# Redesigning a two-helix face against TsaE

The target is the bacterial tRNA threonylcarbamoyladenosine biosynthesis protein TsaE, and the binder is a 77-residue minibinder.

Target sequence: MKMTYTQKDLPEMAEKILKNVKSKVILFKGSMGVGKTTLIKELANHLGSQDTASSPTFAIVNEYEIPDDLIYHFDFYRIKDIQEALDLGVEDYLYSGHFVFIEWPEKIESLLPEDAVELYIRMGMDGTRTLTIDI

Starting binder, the first parent: GAEEAVRELLAYLAEVERVADRLTRESLERAIVEFSDYMLAALHEGGTPEQRARKREMFRRFIELQRRVRRLLRAAQ

This is the structural model for those sequences.
């Protein structure tokens, strides 16, 4: 699946992503500043979170309550190595059955569920974003 | 080390909870930043397998803290 979008398209993008992914564990790959966090916040909002626009963010993980479920948003940018992820017990969350949205999943490659959905974002020359999902 | 960091984070959690209904939004937000910095510093300290197991407990309680703080912030609106 491949889609080109701007910020105004985010709500439509979030809906389409959630209708088509086969796993609640989604890996967000792309360069710094490409819009991974912005897309994750839109997905969380679409799932019913009340916290994403006005809530402070915590280091490494943020938990958001949604109707009858949870979202774990991980950002592994600041971990030093995979041993730190093991120390935190991140596998408990990856296999929890809740939504898990992961930025910088490359930091924990060997821990990732095999069925996790990979989502790639790149910036175009005209300021648009192109999203590719391996379904 | 990691034992000291977990103990201090849990003590800070208890203090935030005790006074939360008297805190401004700004004070709650500042406390959240402090928790995050402290947790990250504790994580970067290496340790024995026993100290590493305590980091797992610290992380679980950190996530429980987040849920409670977010609920307090919503109630303060």
């Amino acid at each position: 699946m491949k889609m080109t979008y701007t910020q105004k398209d985010l709500p439509e993008m979030a809906e389409k992503i959630l209708k088509n992914v086969k796993s609640k564990v989604i890996l967000f790959k792309g360069s710094m500043g490409v819009g991974k966090t912005t897309l994750i916040k839109e997905l969380a909002n679409h799932l019913g979170s009340q916290d994403t626009a006005s809530s402070p963010t915590f280091a490494i993980v943020n938990e958001y309550e949604i109707p009858d479920d949870l979202i774990y948003h991980f950002d592994f940018y600041r971990i030093k190595d995979i041993q730190e992820a093991l120390d935190l017990g991140v596998e408990d969350y990856l296999y929890s059955g809740h939504f898990v949205f992961i930025e910088w999943p490359e930091k924990i490659e060997s821990l990732l569920p095999e069925d996790a959905v990979e989502l790639y974002i790149r910036m175009g020359m005209d300021g648009t974003r192109t999203l590719t999902i391996d379904i | 080390g990691a034992e000291e960091a977990v103990r201090e984070l849990l003590a800070y959690l208890a203090e935030v909870e005790r006074v939360a209904d008297r805190l401004t939004r700004e004070s709650l937000e500042r406390a959240i930043v402090e928790f995050s910095d402290y947790m990250l510093a504790a994580l970067h300290e290496g340790g024995t397998p026993e100290q590493r197991a305590r980091k797992r407990e610290m992380f679980r309680r950190f996530i429980e803290l987040q849920r409670r703080v977010r609920r307090l912030l919503r109630a303060a609106q």

Every structure and every effect on binding described here was computed with a model, not measured in a laboratory.

## Helix 3, facing the target's Tyr93

Phe59, on the binder's helix 3, lies against the target's Ile60, Val61, Phe74, Leu88 and Tyr93. Further along the same helix, Leu73 rests on the target's Pro56. What does the paired variant F59W/L73H do?

The modelled interaction holds about level, and the parent is kept. Trp59 still covers Ile60, Val61, Leu88 and Tyr93 but leaves Phe74, while His73 has no lasting contact with the target. Trp is also large, aromatic and mostly nonpolar, which probably lets it stand in for Phe. Because the substitutions came together, a small gain from one could be hiding a small loss from the other.

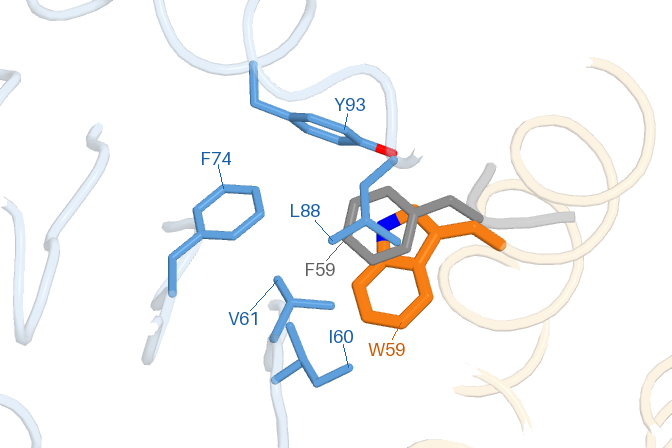
F59W in close-up, with the old side chain in gray, the new one in orange and the target's Ile60, Val61, Phe74, Leu88 and Tyr93 in blue. Throughout, dashed lines are the polar contacts of just the one model drawn; the text counts only contacts that most of the models share.

Next to Phe59 on the binder is Arg60, which only grazes the target's Tyr93. How much does R60K matter?

Hardly at all: the modelled interaction is essentially unchanged, and the parent stays. Lys60 grazes Tyr93 just as Arg60 did. The substitution keeps the positive charge at a place with little contact to lose, which likely explains the result.

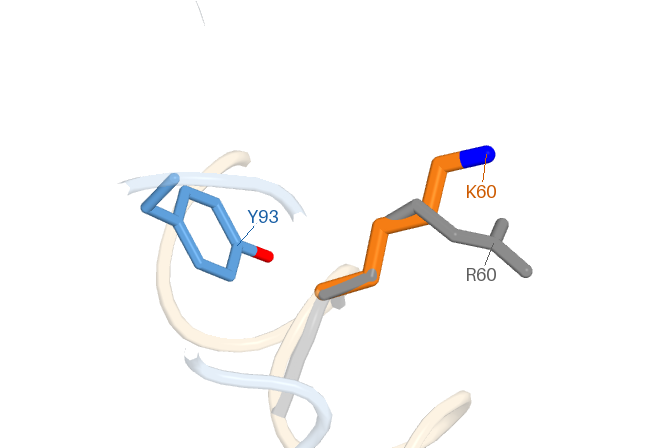
R60K in close-up, with the target's Tyr93.

## Both helices, from the target's Asp51 to its Leu88

Leu43, on the binder's helix 2, packs against the target's Glu84 and Leu88. Arg70, on helix 3, reaches much more: it lies on Asp51, Phe58 and Tyr64, and hydrogen-bonds to Ser55, Asn62 and the backbone of Pro56 and Glu63. What follows from L43F/R70H?

The modelled interaction gets weaker, so neither substitution is carried forward. Phe43 actually spreads further, adding Ile60 and Ile79 to its contacts. His70 keeps only Asp51, Ser55 and the backbone of Glu63. The shorter His probably cannot replace all that Arg reaches, although the pair does not show which substitution is to blame.

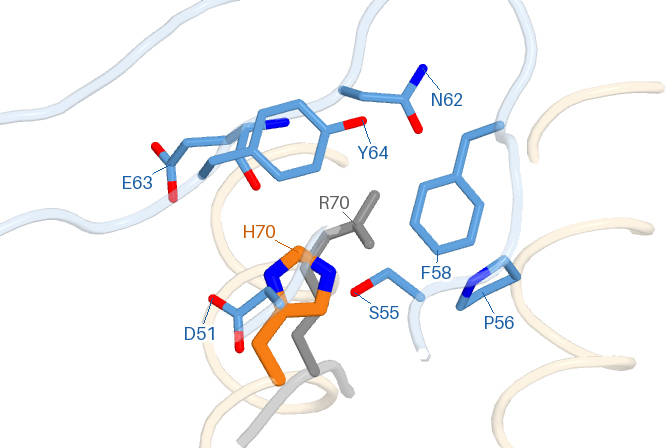
R70H in close-up, with the target's Asp51, Ser55, Pro56, Phe58, Asn62, Glu63 and Tyr64.

Ile32, on the binder's helix 2, sits on the target's Phe58. Would its isomer serve as well there, in the variant I32L?

With Leu32 the modelled interaction gets stronger, and this variant becomes the parent. Leu32 still packs on Phe58, now joined by the binder's neighbouring Val33. That extra nonpolar contact may contribute, but a change this subtle in side-chain shape is hard to read from contacts alone.

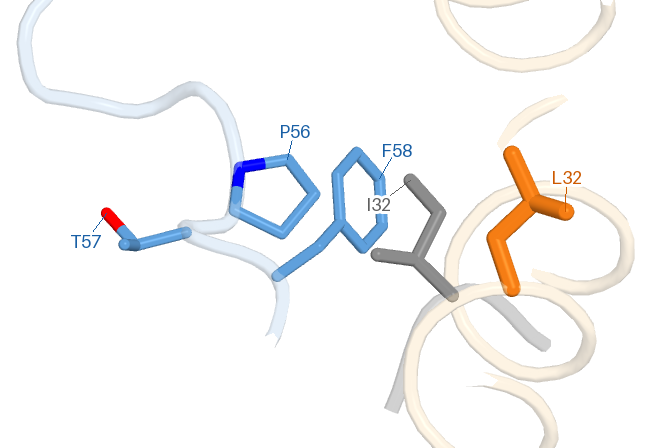
I32L in close-up, with the target's Pro56, Thr57 and Phe58.

One turn apart on the binder's helix 2 are Leu40, packed on the target's Ile60 and Arg78, and His44. The His side chain hydrogen-bonds to Glu84 and to the backbone of Arg78, and the residue also packs on Lys80 and bonds to it through its own backbone. What becomes of this patch in L40Q/H44Y?

The modelled interaction gets weaker, and the parent stands. Gln40 keeps Arg78 but loses Ile60, and Tyr44 merely grazes Lys80. Two binder salt bridges also disappear, Asp37 to Arg78 and Arg52 to Asp87. A polar Gln is probably a poor partner for Ile60, but the two substitutions cannot be separated.

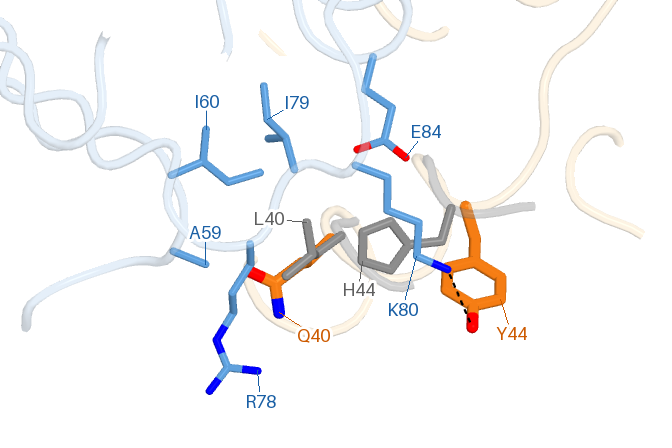
H44Y and L40Q in close-up, with the target's Ala59, Ile60, Arg78, Ile79, Lys80 and Glu84.

## Helix 3 over the target's strands

Phe59 of the binder still touches the target's Ile60, Val61, Phe74, Leu88 and Tyr93. How does a smaller, more polar ring fare there, in F59H?

The modelled interaction gets weaker, and Phe59 remains. His59 holds on to Val61, Leu88 and Tyr93 and gains a hydrogen bond to the backbone of Leu88, but loses Ile60 and Phe74. The new bond apparently does not repay the lost nonpolar contact.

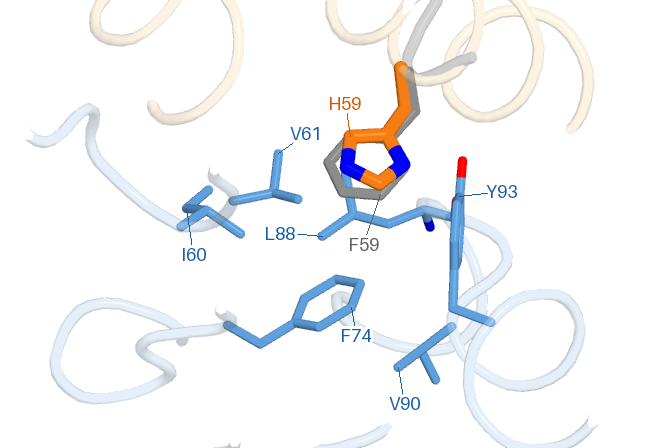
F59H in close-up, with the target's Ile60, Val61, Phe74, Leu88, Val90 and Tyr93.

One turn on, the binder's Ile63 packs on the target's Val61, Glu63 and Tyr93. Is Leu an equal substitute, as tested by I63L?

It is not: the modelled interaction gets weaker, and the parent keeps Ile63. Leu63 retains Val61 and Tyr93 but loses Glu63, and the binder's Phe59 lets go of Ile60. Since the two side chains match in size and polarity, shape is the likeliest difference.

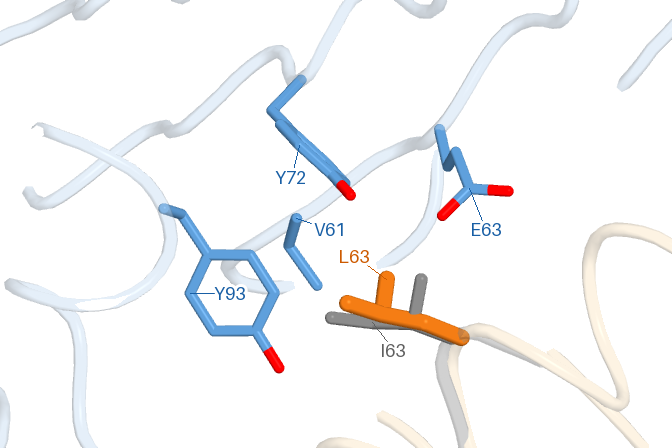
I63L in close-up, with the target's Val61, Glu63, Tyr72 and Tyr93.

## Around the target's Phe58 and Arg78

Asp37, on the binder's helix 2, forms a salt bridge with the target's Arg78. What is that bridge worth, judged by D37G?

The modelled interaction stays about the same, and the parent is retained. Gly37 has no lasting contact with the target, so the bridge is gone at little predicted cost. Perhaps the charge pair adds little beyond what water already offers both partners.

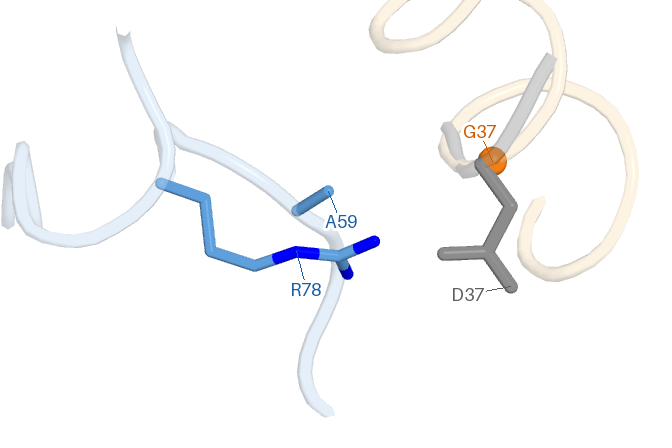
D37G in close-up, with the target's Ala59 and Arg78.

Phe62, on the binder's helix 3, packs on the target's Phe58 and Val61. Can a polar side chain take its place, as in F62Q?

The modelled interaction gets weaker, and Phe62 stays in the parent. Gln62 only brushes Phe58 and Val61. Elsewhere, the binder's Lys55 loses its packing and salt bridge with Asp87. Swapping a nonpolar ring for a polar amide beside two nonpolar residues is the probable reason.

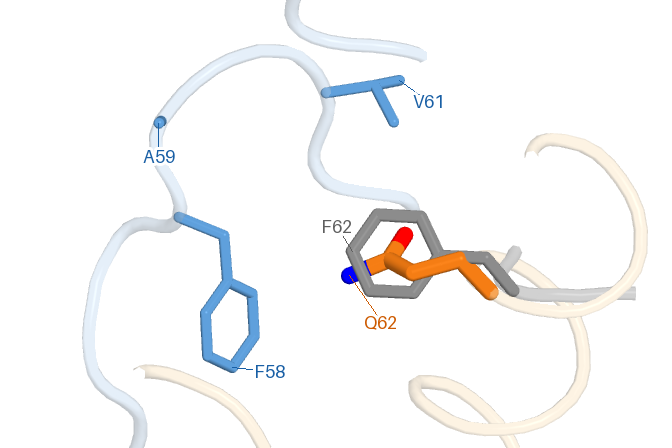
F62Q in close-up, with the target's Phe58, Ala59 and Val61.

Leu40 of the binder covers the target's Ile60 and Arg78. Does a larger nonpolar side chain cover them better, in L40F?

More contact appears, yet the modelled interaction gets weaker, and the parent is unchanged. Phe40 touches Ala59 as well as Ile60 and Arg78. Meanwhile the binder's Ser36 loses Phe58 and its hydrogen bond to the backbone of Ala59. The ring may simply be too bulky for this spot.

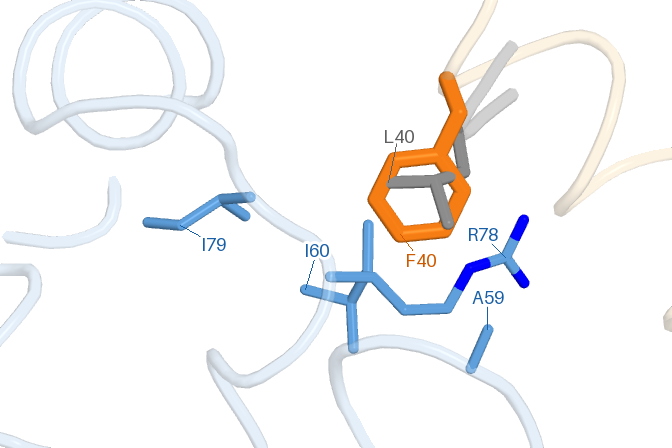
L40F in close-up, with the target's Ala59, Ile60, Arg78 and Ile79.

The same test of size applies at the binder's Leu32, which packs on the target's Phe58. Does an aromatic partner suit Phe58, in L32F?

The modelled interaction gets weaker, so Leu32 stays. Phe32 still packs on Phe58, but around it the binder's Val33 loses Phe58, Ser36 loses Ala59, and Asp37 loses its salt bridge with Arg78. Extra bulk that disturbs the neighbours is a plausible cause.

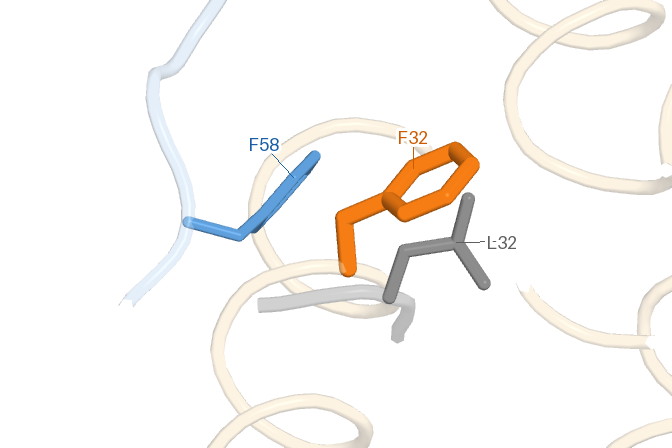
L32F in close-up, with the target's Phe58.

## The centre and its rim

The binder's Leu43 packs on the target's Glu84 and Leu88, and its Ile63 on Val61, Glu63 and Tyr93. What happens when both change, in L43E/I63F?

The modelled interaction gets far weaker, and the parent is kept. The model no longer places the binder with confidence, so there are no new contacts to interpret. Glu43 would bring a negative charge towards the target's Glu84, a likely penalty, but how much Phe63 contributes remains open.

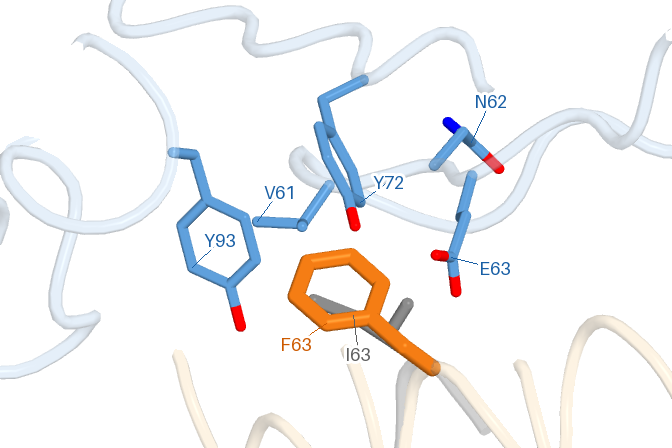
I63F in close-up, with the target's Val61, Asn62, Glu63, Tyr72 and Tyr93.

On the binder's helix 2, Val33 packs on the target's Phe58 and Asp37 bridges to Arg78. What does V33G/D37E bring?

The modelled interaction gets stronger, and both substitutions enter the parent. Glu37 carries the same charge as Asp and keeps the salt bridge, whereas Gly33 only skims Phe58. On contacts alone nothing has been gained, so the improvement goes unexplained and belongs to the pair.

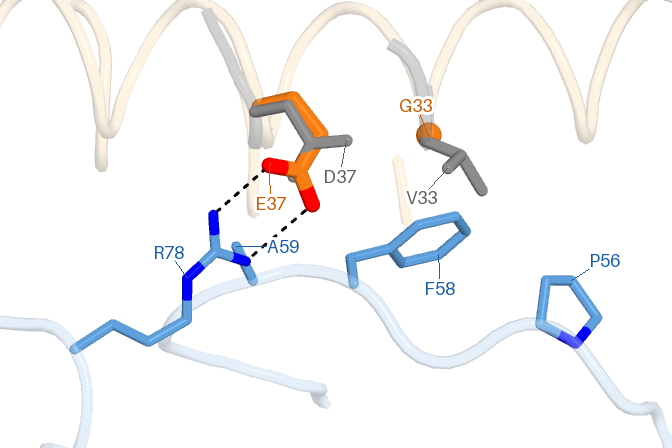
D37E and V33G in close-up, with the target's Pro56, Phe58, Ala59 and Arg78.

Phe59 of the binder lies among the target's Ile60, Val61, Phe74, Leu88 and Tyr93. What if a charged side chain takes its place, in F59K?

The modelled interaction gets far weaker, and the parent keeps its Phe. Lys59 packs on Leu88 and Tyr93 and hydrogen-bonds to Tyr93 and the backbone of Leu88, but gives up Ile60, Val61 and Phe74. Putting a positive charge among nonpolar side chains is probably costly, and two hydrogen bonds do not make up for it.

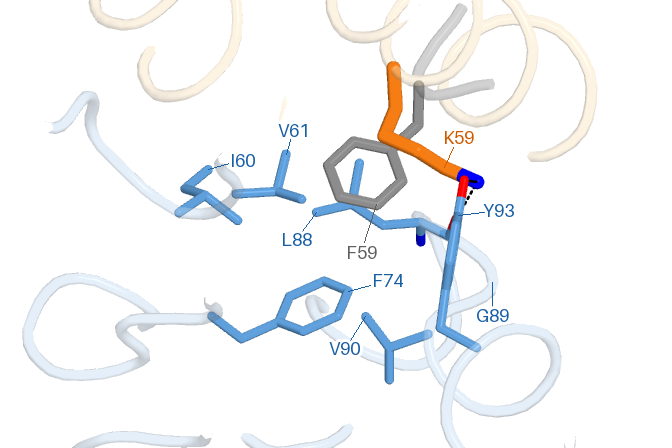
F59K in close-up, with the target's Ile60, Val61, Phe74, Leu88, Gly89, Val90 and Tyr93.

## Beyond the contacts, and back to the target's Lys80 and Phe58

Met58, on the binder's helix 3, has no lasting contact with the target. Can trimming it in M58A make any difference?

It can: the modelled interaction gets stronger, and Ala58 joins the parent. Ala58 does not touch the target either. The binder's Met39 now packs on Ile60 and Leu88, while Ser36 and Phe62 lose Phe58 and Lys55 loses its packing on Asp87. With contacts both won and lost, the cause is unclear.

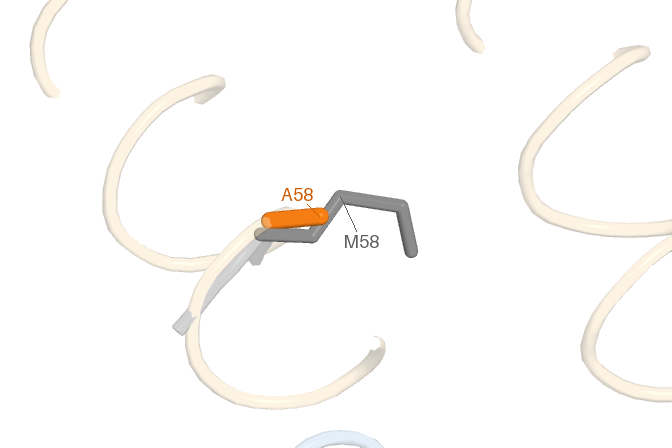
M58A in close-up, with no target residue near enough to be drawn.

The binder's His44 packs on the target's Lys80 and hydrogen-bonds to Glu84. Its Arg56, on helix 3, packs on Leu88 and Gly89, forms a salt bridge with Asp92, and shares a backbone-to-backbone hydrogen bond with Asp87. How does H44D/R56K compare?

The modelled interaction gets weaker, and neither substitution is kept. Lys56 reproduces every contact of Arg56. Asp44 gains a salt bridge with Lys80 but sits close to Glu84, which is also negative. That repulsion is a reasonable suspect, though the pair leaves it unproven.

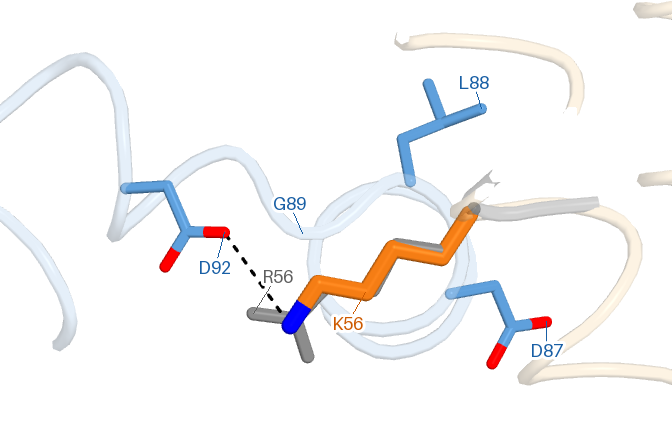
R56K in close-up, with the target's Asp87, Leu88, Gly89 and Asp92.

On the binder's helix 2, Arg25 has no lasting contact with the target, while Leu32 packs on Phe58. What does R25Q/L32I do, now that residue 33 is Gly?

The modelled interaction gets stronger, and both substitutions are carried forward. Gln25 just grazes Thr52, and Ile32 packs on Ala59 instead of Phe58. The binder's Ser36 now packs on Phe58 and Ile60 and hydrogen-bonds to the backbone of Ile60. Those contacts may help, but the gain cannot be assigned to either substitution.

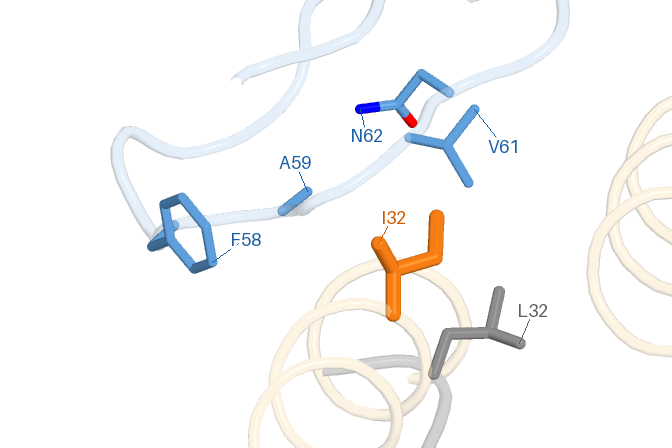
L32I in close-up, with the target's Phe58, Ala59, Val61 and Asn62.

## The overall best design

The best design is this latest parent, whose modelled interaction is far stronger than that of the starting binder. It differs from the start by R25Q, V33G, D37E and M58A; residue 32 is Ile once more.

Final binder: GAEEAVRELLAYLAEVERVADRLTQESLERAIGEFSEYMLAALHEGGTPEQRARKREAFRRFIELQRRVRRLLRAAQ

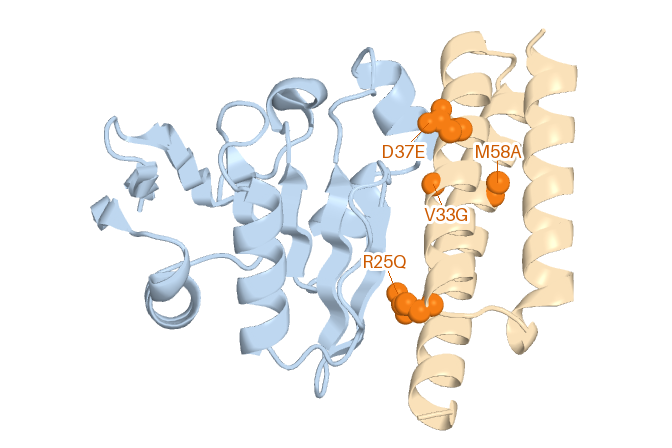
The whole final complex, with the target in pale blue, the binder in pale orange, and the side chains that differ from the start as orange spheres.

## What this target wants from a binder

The predictions favor a nonpolar centre. Facing the target's Ile60, Val61, Phe74, Leu88 and Tyr93, position 59 needs a large, mostly nonpolar aromatic: Phe serves well, Trp drew level in a pair, His is weaker and Lys far weaker. Position 62 favors Phe over Gln, and position 63 favors Ile over Leu.

On helix 2, position 40 suits Leu; Phe is weaker there, and Gln was weaker in a pair. Position 32 accepts Leu or Ile, with the preference perhaps depending on its surroundings, but not Phe. Leu43, His44 and Arg70 look worth keeping, although their replacements were tested only in pairs.

Around this centre, the binder's Arg and Lys residues face the target's acids: Arg52 and Lys55 meet Asp87, Arg67 meets Glu63, and Arg71 and Arg74 meet Glu65. These pairings make chemical sense but were not tested directly. An acid at position 37 can bridge to Arg78, yet Gly did about as well as Asp.

The main things to avoid are polar or charged side chains in the nonpolar centre, added rings at positions 32 and 40, and, more tentatively, negative charge near the target's Glu84. Residues outside the contact surface deserve attention too: M58A alone strengthened the modelled interaction without touching the target.